# Fitting a nanobody to an AlpA family regulator

A protein surface that mixes hydrocarbon with charge poses two problems at once: its oily side chains favor being covered, while its charged groups are costly to take out of water without a polar partner. The target here, an AlpA family transcriptional regulator from Actinomycetota, presents such a mixture.

Target sequence, possibly one domain of the protein: MAPQVELDDLLDAEQVAEVLGLSSRGAVSVYRRRYSDFPAPVLERSSGRCQLWARADVVAWGRSRQR

Starting binder, a nanobody of 126 residues: QVQLVESGGGLVQAGGSLRLSCAVSGRTSDIVSMGWFRQAPGKEREFVATILVDNDITLYADSVKGRFTISRDTAKNMVFLQMNSLKIEDTALYYCAVKGEGDSVRPGKASDMDYWGQGTQVTVSS

Folding the sequences together gives this model.
């Protein structure tokens, strides 16, 4: 049986930026390079353009940075 | 170019079942997701279900969870929607849609889909 997730549980780069309060999807790429603990996508094609993250990972990381 | 052909729609009584099929042909190597949307008269096209090609993760609209199942046949480039426990409010034109690689891969957004079928009508009667 295929794994099932909720629609709101997967974020593309634009949605990651919105969750973290960043200016654009481009800033997500900068954060990935700058912060070694930035969450990895749960899905990523070789082009790097098709990226999805788990909402829980992004929210947890964002909360840890606000300290 | 990608072509999509839906089939399996029809008239069914509430509580019944239908299985929709979508044959996907053409240049399919860049497809990231395949899914189903539906549109009732006077309403906007709404998300029903999607399956991510790389890992078979499935996503469903809340209104269809537990009743509808999306699946695919990778060898034949087909995607299916098994619809059980159908309700009158499921009446709609059902569209198959696919998303290729690109700027956005947001699941569940009609505006992000790259190719659409012509739709197959599902009518649920009491």
């Amino acid at each position: 049986m295929a794994p099932q997730v909720e629609l709101d549980d997967l974020l593309d780069a634009e949605q990651v930026a919105e969750v973290l309060g960043l200016s654009s999807r481009g800033a997500v790429s900068v954060y990935r390079r700058r912060y070694s603990d930035f969450p990895a996508p749960v899905l990523e094609r070789s082009s790097g353009r098709c990226q999805l993250w788990a909402r829980a990972d992004v929210v947890a990381w964002g909360r840890s940075r606000q300290r | 170019q990608v072509q999509l052909v839906e089939s399996g729609g029809g008239l069914v009584q509430a509580g019944g079942s239908l299985r929709l099929s979508c044959a996907v042909s053409g240049r399919t190597s860049d497809i990231v997701s395949m899914g189903w949307f539906r549109q009732a008269p006077g309403k906007e096209r709404e998300f029903v279900a999607t399956i991510l090609v790389d890992n078979d993760i499935t996503l469903y609209a809340d209104s269809v969870k537990g009743r509808f199942t999306i699946s695919r046949d990778t060898a034949k480039n087909m995607v299916f929607l098994q619809m059980n426990s159908l309700k009158i409010e499921d009446t709609a034109l059902y569209y198959c849609a696919v998303k290729g690689e690109g700027d956005s891969v947001r699941p569940g957004k009609a505006s992000d889909m790259d190719y659409w079928g012509q739709g197959t009508q599902v009518t649920v009667s009491s």

Every structure and every effect on binding described here is a computational prediction, not a measurement. Each mutant carries one swap in the binder and is compared with the reference, the best design so far. Numbering is sequential along each chain and follows no antibody scheme.

## The CDR3 and CDR1 loops

Does G102E, in CDR3, give the target a stronger partner than the starting design?

Result: No, a weaker one is predicted. The swap replaces flexible glycine with a larger, negatively charged residue. Neither version can be placed reliably on the target, so contacts cannot explain the loss. G102 stays.

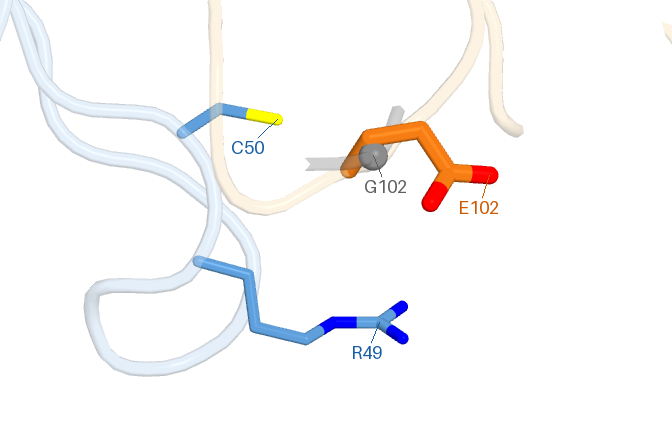
The binder's G102E swap, with the old residue in gray, the new one in orange and target R49 and C50 in blue. Each close-up shows one of several predicted models, with close polar atoms joined by dashes; some don't hold up in repeat predictions, and the text doesn't count them.

Suppose D30Q is introduced into CDR1. What happens to binding?

Result: Little change is predicted. Glutamine removes a negative charge but keeps the position polar. How the binder sits on the target remains uncertain, and the starting design is still the reference.

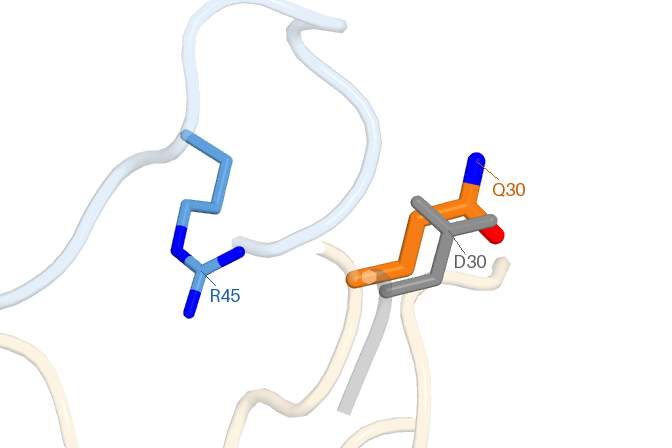
The binder's D30Q swap, shown with target R45.

## CDR2 and the target's N-terminal stretch

Does L59A, in CDR2, leave affinity intact?

Result: Predicted affinity actually increases. The binder now takes up a definite position, with A59 resting against target V5 and L7. Alanine may let this hydrophobic stretch approach more closely than the bulkier leucine allows, though there is no reliable earlier pose for comparison. L59A is carried forward.

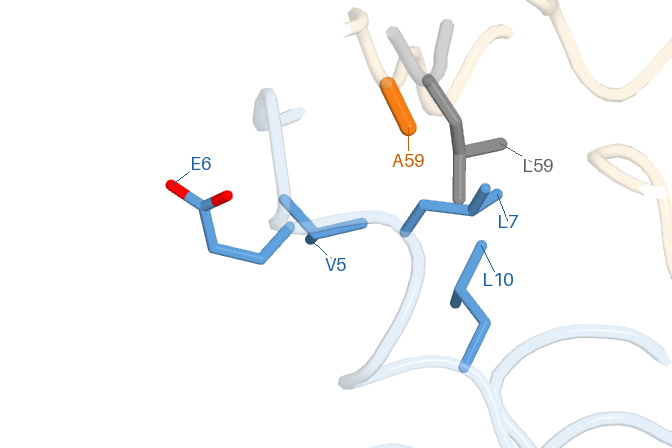
The binder's L59A swap, shown with target V5, E6, L7 and L10.

## The loops around the target's strands and charged side chains

Is binding increased, decreased or unchanged by V105I, in CDR3?

Result: Increased, in the prediction. Valine lies against target C50 and L52, and isoleucine keeps both while also reaching Q51. Its extra carbon plausibly fills this largely nonpolar spot better. Although binder R106 stops packing against target D12, the mutant becomes the reference.

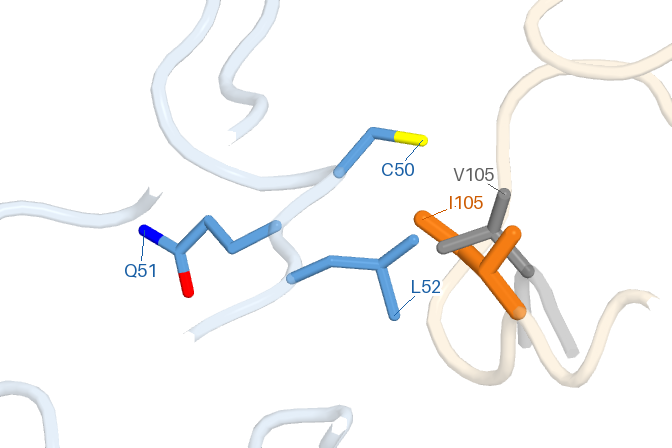
The binder's V105I swap, shown with target C50, Q51 and L52.

Is S29K, in CDR1, harmful or helpful?

Result: Neither, apparently, as computed binding is about the same. Both residues hydrogen-bond to target R45 through their backbone, which may be why the side chain matters little. A new hydrogen bond from binder E101 to target S46 brings no clear benefit, and S29 stays.

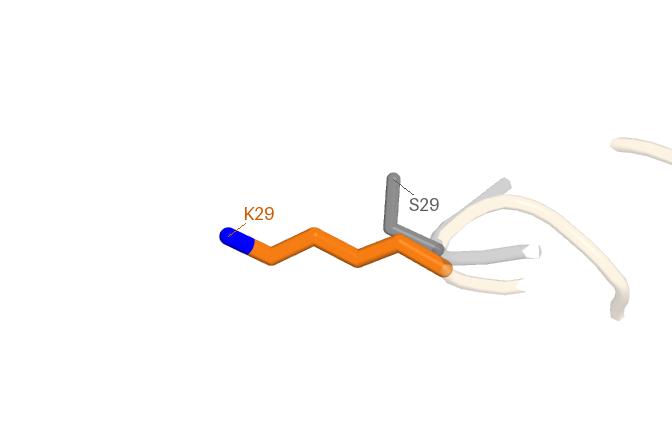
The binder's S29K swap, with no target residue close enough to be drawn.

Is D103Y, in CDR3, bad news for binding?

Result: No, good news: predicted binding rises. Aspartate offers only a backbone hydrogen bond to target R25. Tyrosine instead lies against target R25 and R49, and its backbone hydrogen-bonds to that of R49. An aromatic ring can cover an arginine's long chain and flat charged tip, which may serve better here than an opposite charge that forms no salt bridge. Elsewhere, binder D54 gains packing with target L43, and binder R106 regains it with target D12. D103Y joins the reference.

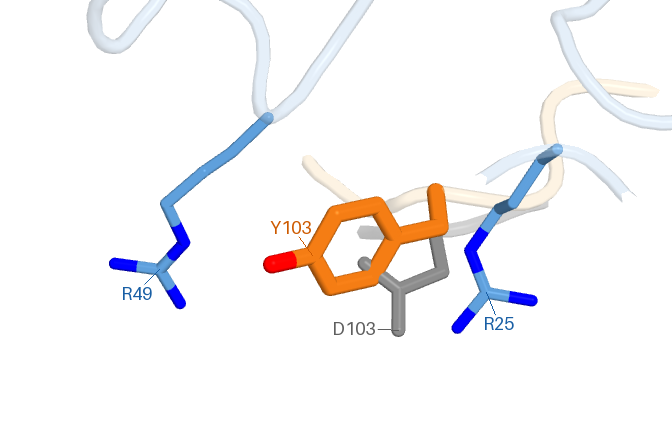
The binder's D103Y swap, shown with target R25 and R49.

Does S104N, in CDR3, make a stronger partner than the reference?

Result: No, a weaker one, as modelled. Serine only grazes target D12, and asparagine finds no lasting contact. Next door, binder Y103 loses its packing with target R25 and its backbone bond to R49, while binder D54 stops packing against target L43. New contacts with target Q51 and L7 do not compensate. The larger side chain may shift the loop, and S104 is kept.

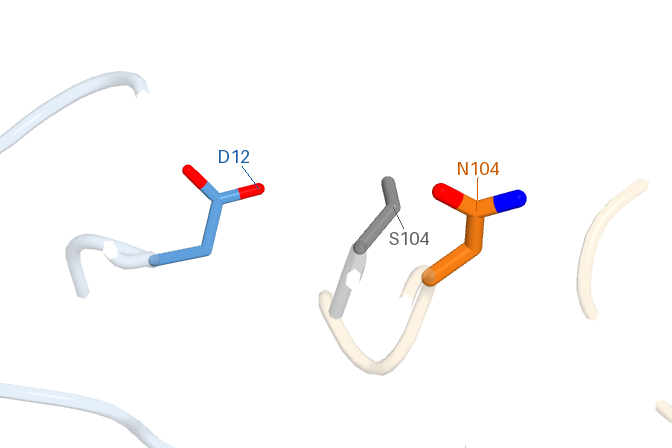
The binder's S104N swap, shown with target D12.

If V32W is introduced into CDR1, what becomes of binding?

Result: It is expected to weaken. Valine touches target R45 and C50, and tryptophan adds target L43 and L52. However, binder S29 loses its backbone bond to target R45, and the binder's own L52 comes away from target L10 and L52. The large ring seems to win its contacts by displacing other parts of the interface. V32 stays.

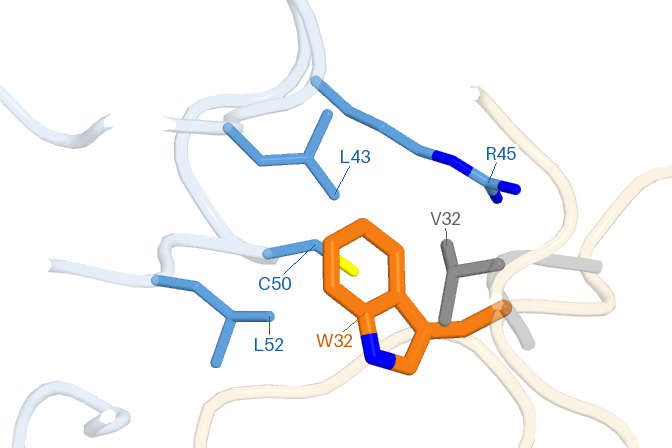
The binder's V32W swap, shown with target L43, R45, C50 and L52.

Does R106S, in CDR3, leave the binder's affinity intact?

Result: No, predicted affinity drops. Arginine lies along target D12 and Q15 and forms a salt bridge with D12, whereas serine merely brushes target L10, D12 and Q15. The loss of both reach and positive charge is the likely cause, and the reference keeps R106.

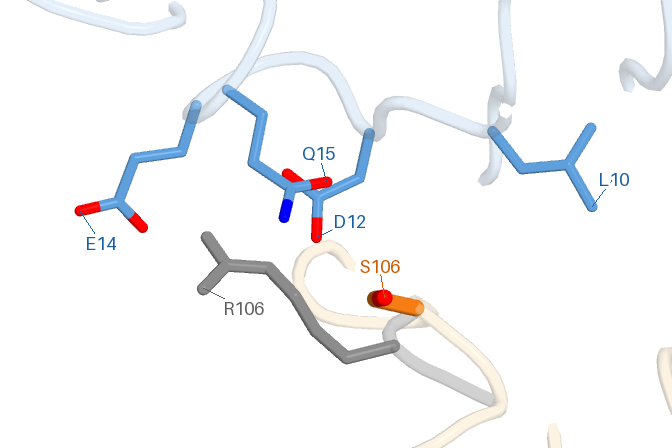
The binder's R106S swap, shown with target L10, D12, E14 and Q15.

Should binding after D54S, in CDR2, be classed as increased, decreased or unchanged?

Result: Decreased, by prediction. Aspartate sits against target L43 and forms a salt bridge with target R45. Serine loses the bridge and hardly reaches L43, while binder R106 also loses packing with target D12 and Q15. The charge pair probably helps hold CDR2 in place, and D54 is retained.

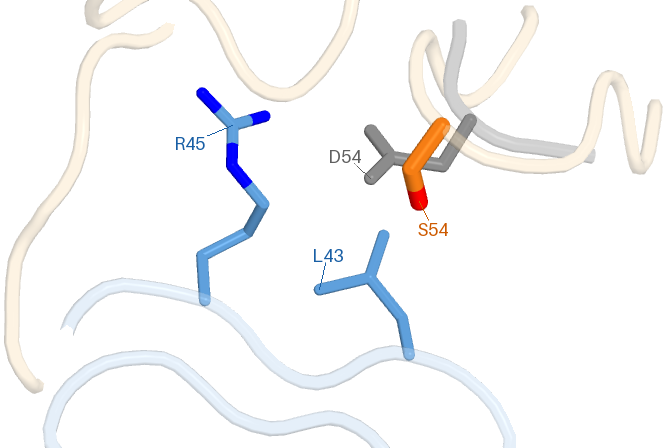
The binder's D54S swap, shown with target L43 and R45.

Is I105S, in CDR3, harmful or helpful?

Result: Very harmful, according to the prediction. In the reference, isoleucine covers target C50 and L52, and its backbone hydrogen-bonds to target D12. Serine keeps only the L52 contact, and binder E101 also comes off target C50. With isoleucine ahead of valine and serine far behind isoleucine, this spot appears to reward hydrophobic bulk. I105 stays.

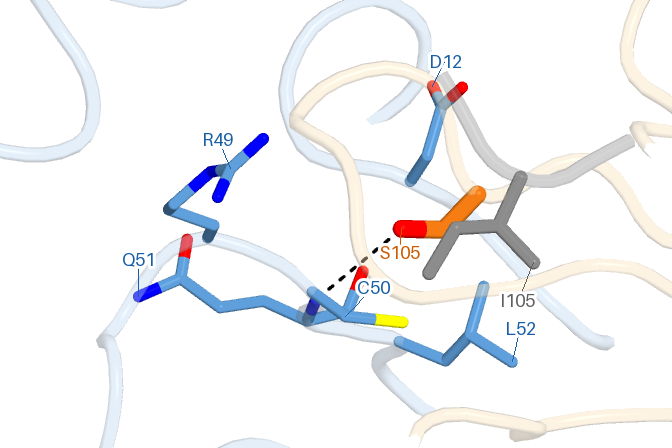
The binder's I105S swap, shown with target D12, R49, C50, Q51 and L52.

## The rim of the interface

Is D56G, in CDR2, bad news for the binder?

Result: No, good news: computed binding rises. Either residue only skims target A2 and P3. Binder E101 gains a hydrogen bond to target S47, but binder L52 loses contact with target L10, and binder T58 loses a hydrogen bond to the backbone of target P3. These mixed changes do not explain the gain, although glycine may ease a turn in the loop. D56G is carried forward.

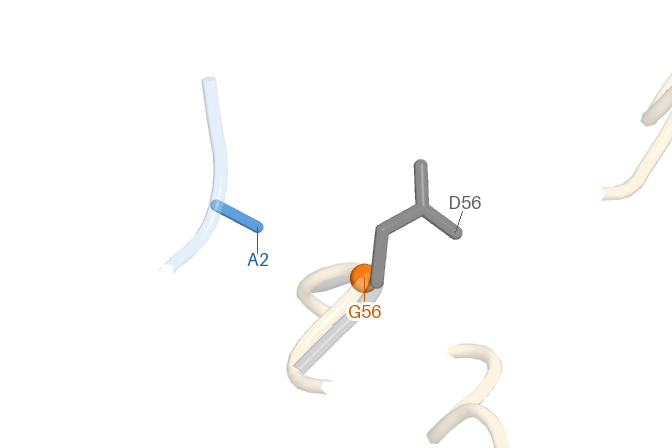
The binder's D56G swap, shown with target A2.

Does the target get a stronger partner from M113Y, in CDR3?

Result: No, a weaker one is predicted. Neither methionine nor tyrosine holds a steady contact with the target. Binder I105 picks up target Q51, and binder R106 loses packing with target D12, but the same exchange accompanies the favorable V105I, so the contacts leave this loss unexplained. M113 stays.

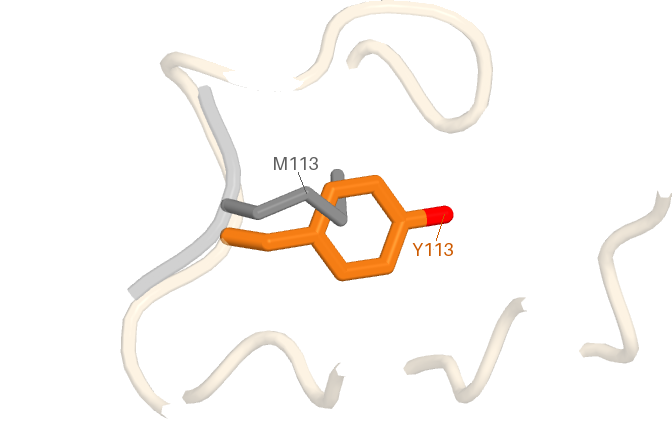
The binder's M113Y swap, with no target residue near enough to be drawn.

## The strand face and the surface around target D12

Suppose CDR1 takes V32F. What happens to binding?

Result: It is predicted to weaken sharply. In the current reference, valine touches target L43 and C50, and phenylalanine adds target R45 and L52. Despite some new polar contacts, binder S29, N55 and Y103 lose their hydrogen bonds to target R45, V42 and R49, respectively. Both aromatic swaps at this position touch more of the target yet fare worse, suggesting that the space suits a small side chain. V32 is kept.

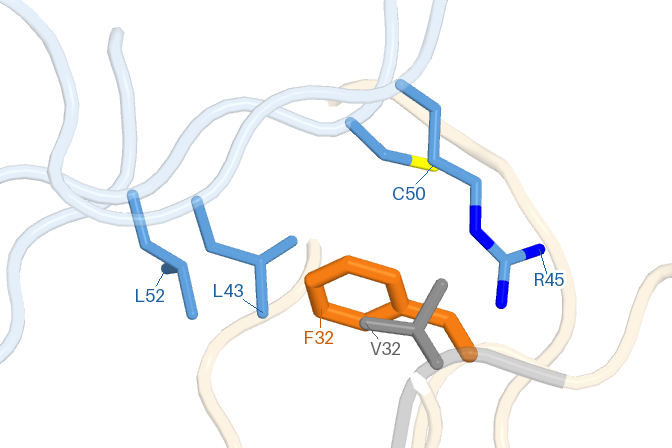
The binder's V32F swap, shown with target L43, R45, C50 and L52.

Does L52P, in the binder's CDR2, leave affinity intact?

Result: No, predicted affinity drops steeply. The binder's leucine nestles against target L43 and L52, while the proline mutant cannot be placed reliably at all. Proline shortens the hydrophobic side chain, restricts the backbone and removes its hydrogen-bond donor, so both packing and loop shape may suffer. The reference is unchanged.

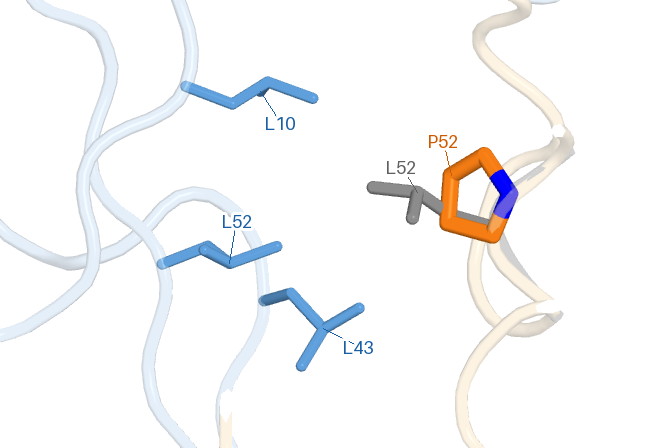
The binder's L52P mutant laid onto the earlier design's pose, with target L10, L43 and L52.

Is binding increased, decreased or unchanged by R106K, in CDR3?

Result: Greatly decreased, as modelled. Lysine keeps the positive charge but gives up arginine's salt bridge to target D12 and its packing with D12 and Q15. It lies instead against target L7 and L10, hydrogen-bonding to the L10 backbone. Binder V32 also loses target C50, and binder Y103 loses its backbone bond to target R49. Since serine falls short too, arginine's reach and broad, forked tip seem to matter beyond charge alone. R106 stays.

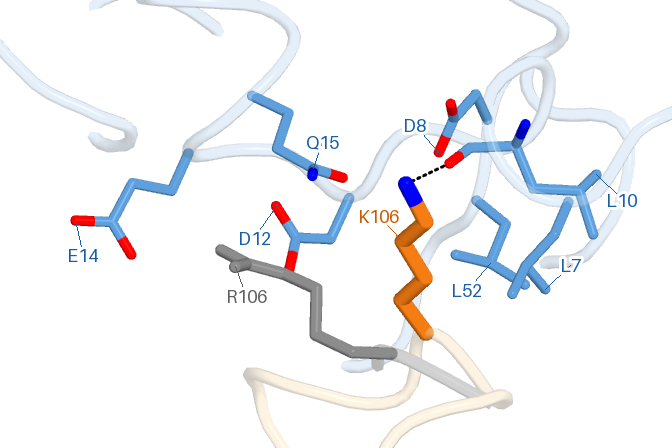
The binder's R106K swap, with target residues including L7, L10, D12 and Q15.

## The whole interface

The best design carries D56G, L59A, D103Y and V105I. It is predicted to bind far better than the starting nanobody, with moderate confidence in the modelled interface.

Final sequence: QVQLVESGGGLVQAGGSLRLSCAVSGRTSDIVSMGWFRQAPGKEREFVATILVDNGITAYADSVKGRFTISRDTAKNMVFLQMNSLKIEDTALYYCAVKGEGYSIRPGKASDMDYWGQGTQVTVSS

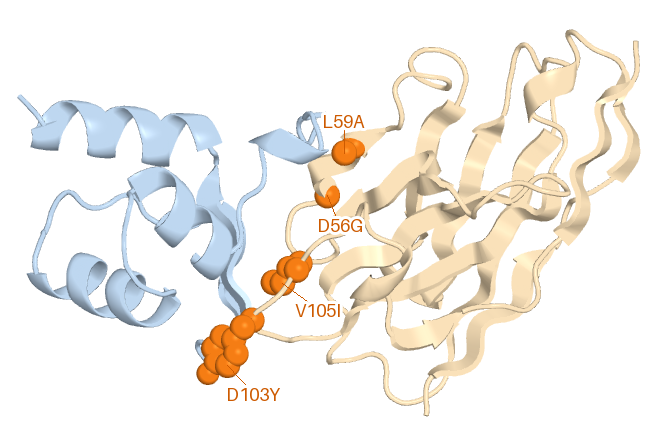
The final complex, with the target in pale blue, the binder in pale orange and the side chains that differ from the start as orange spheres.

The predictions favor hydrophobic side chains sized to their places. On the target's strand face of L43, C50 and L52, that means a compact valine at binder position 32, leucine at 52 and isoleucine at 105. Against target V5 and L7, a small alanine is preferred at binder position 59. Nearby, binder T58 pairs its backbone with target P3 and V5, though no swap tests it.

Around this core, the predictions favor binder D54 opposite target R45, binder R106 opposite target D12, and a tyrosine at binder position 103 against target R25 and R49. Binder positions with little or no direct contact also count, with glycine preferred at 56, serine at 104 and methionine at 113.

They disfavor a binder with aromatic bulk at 32, proline at 52, serine at 54, 105 or 106, or even the seemingly conservative lysine at 106. Added contacts tend to be a poor trade when they cost the backbone hydrogen bonds that hold the loops against the target.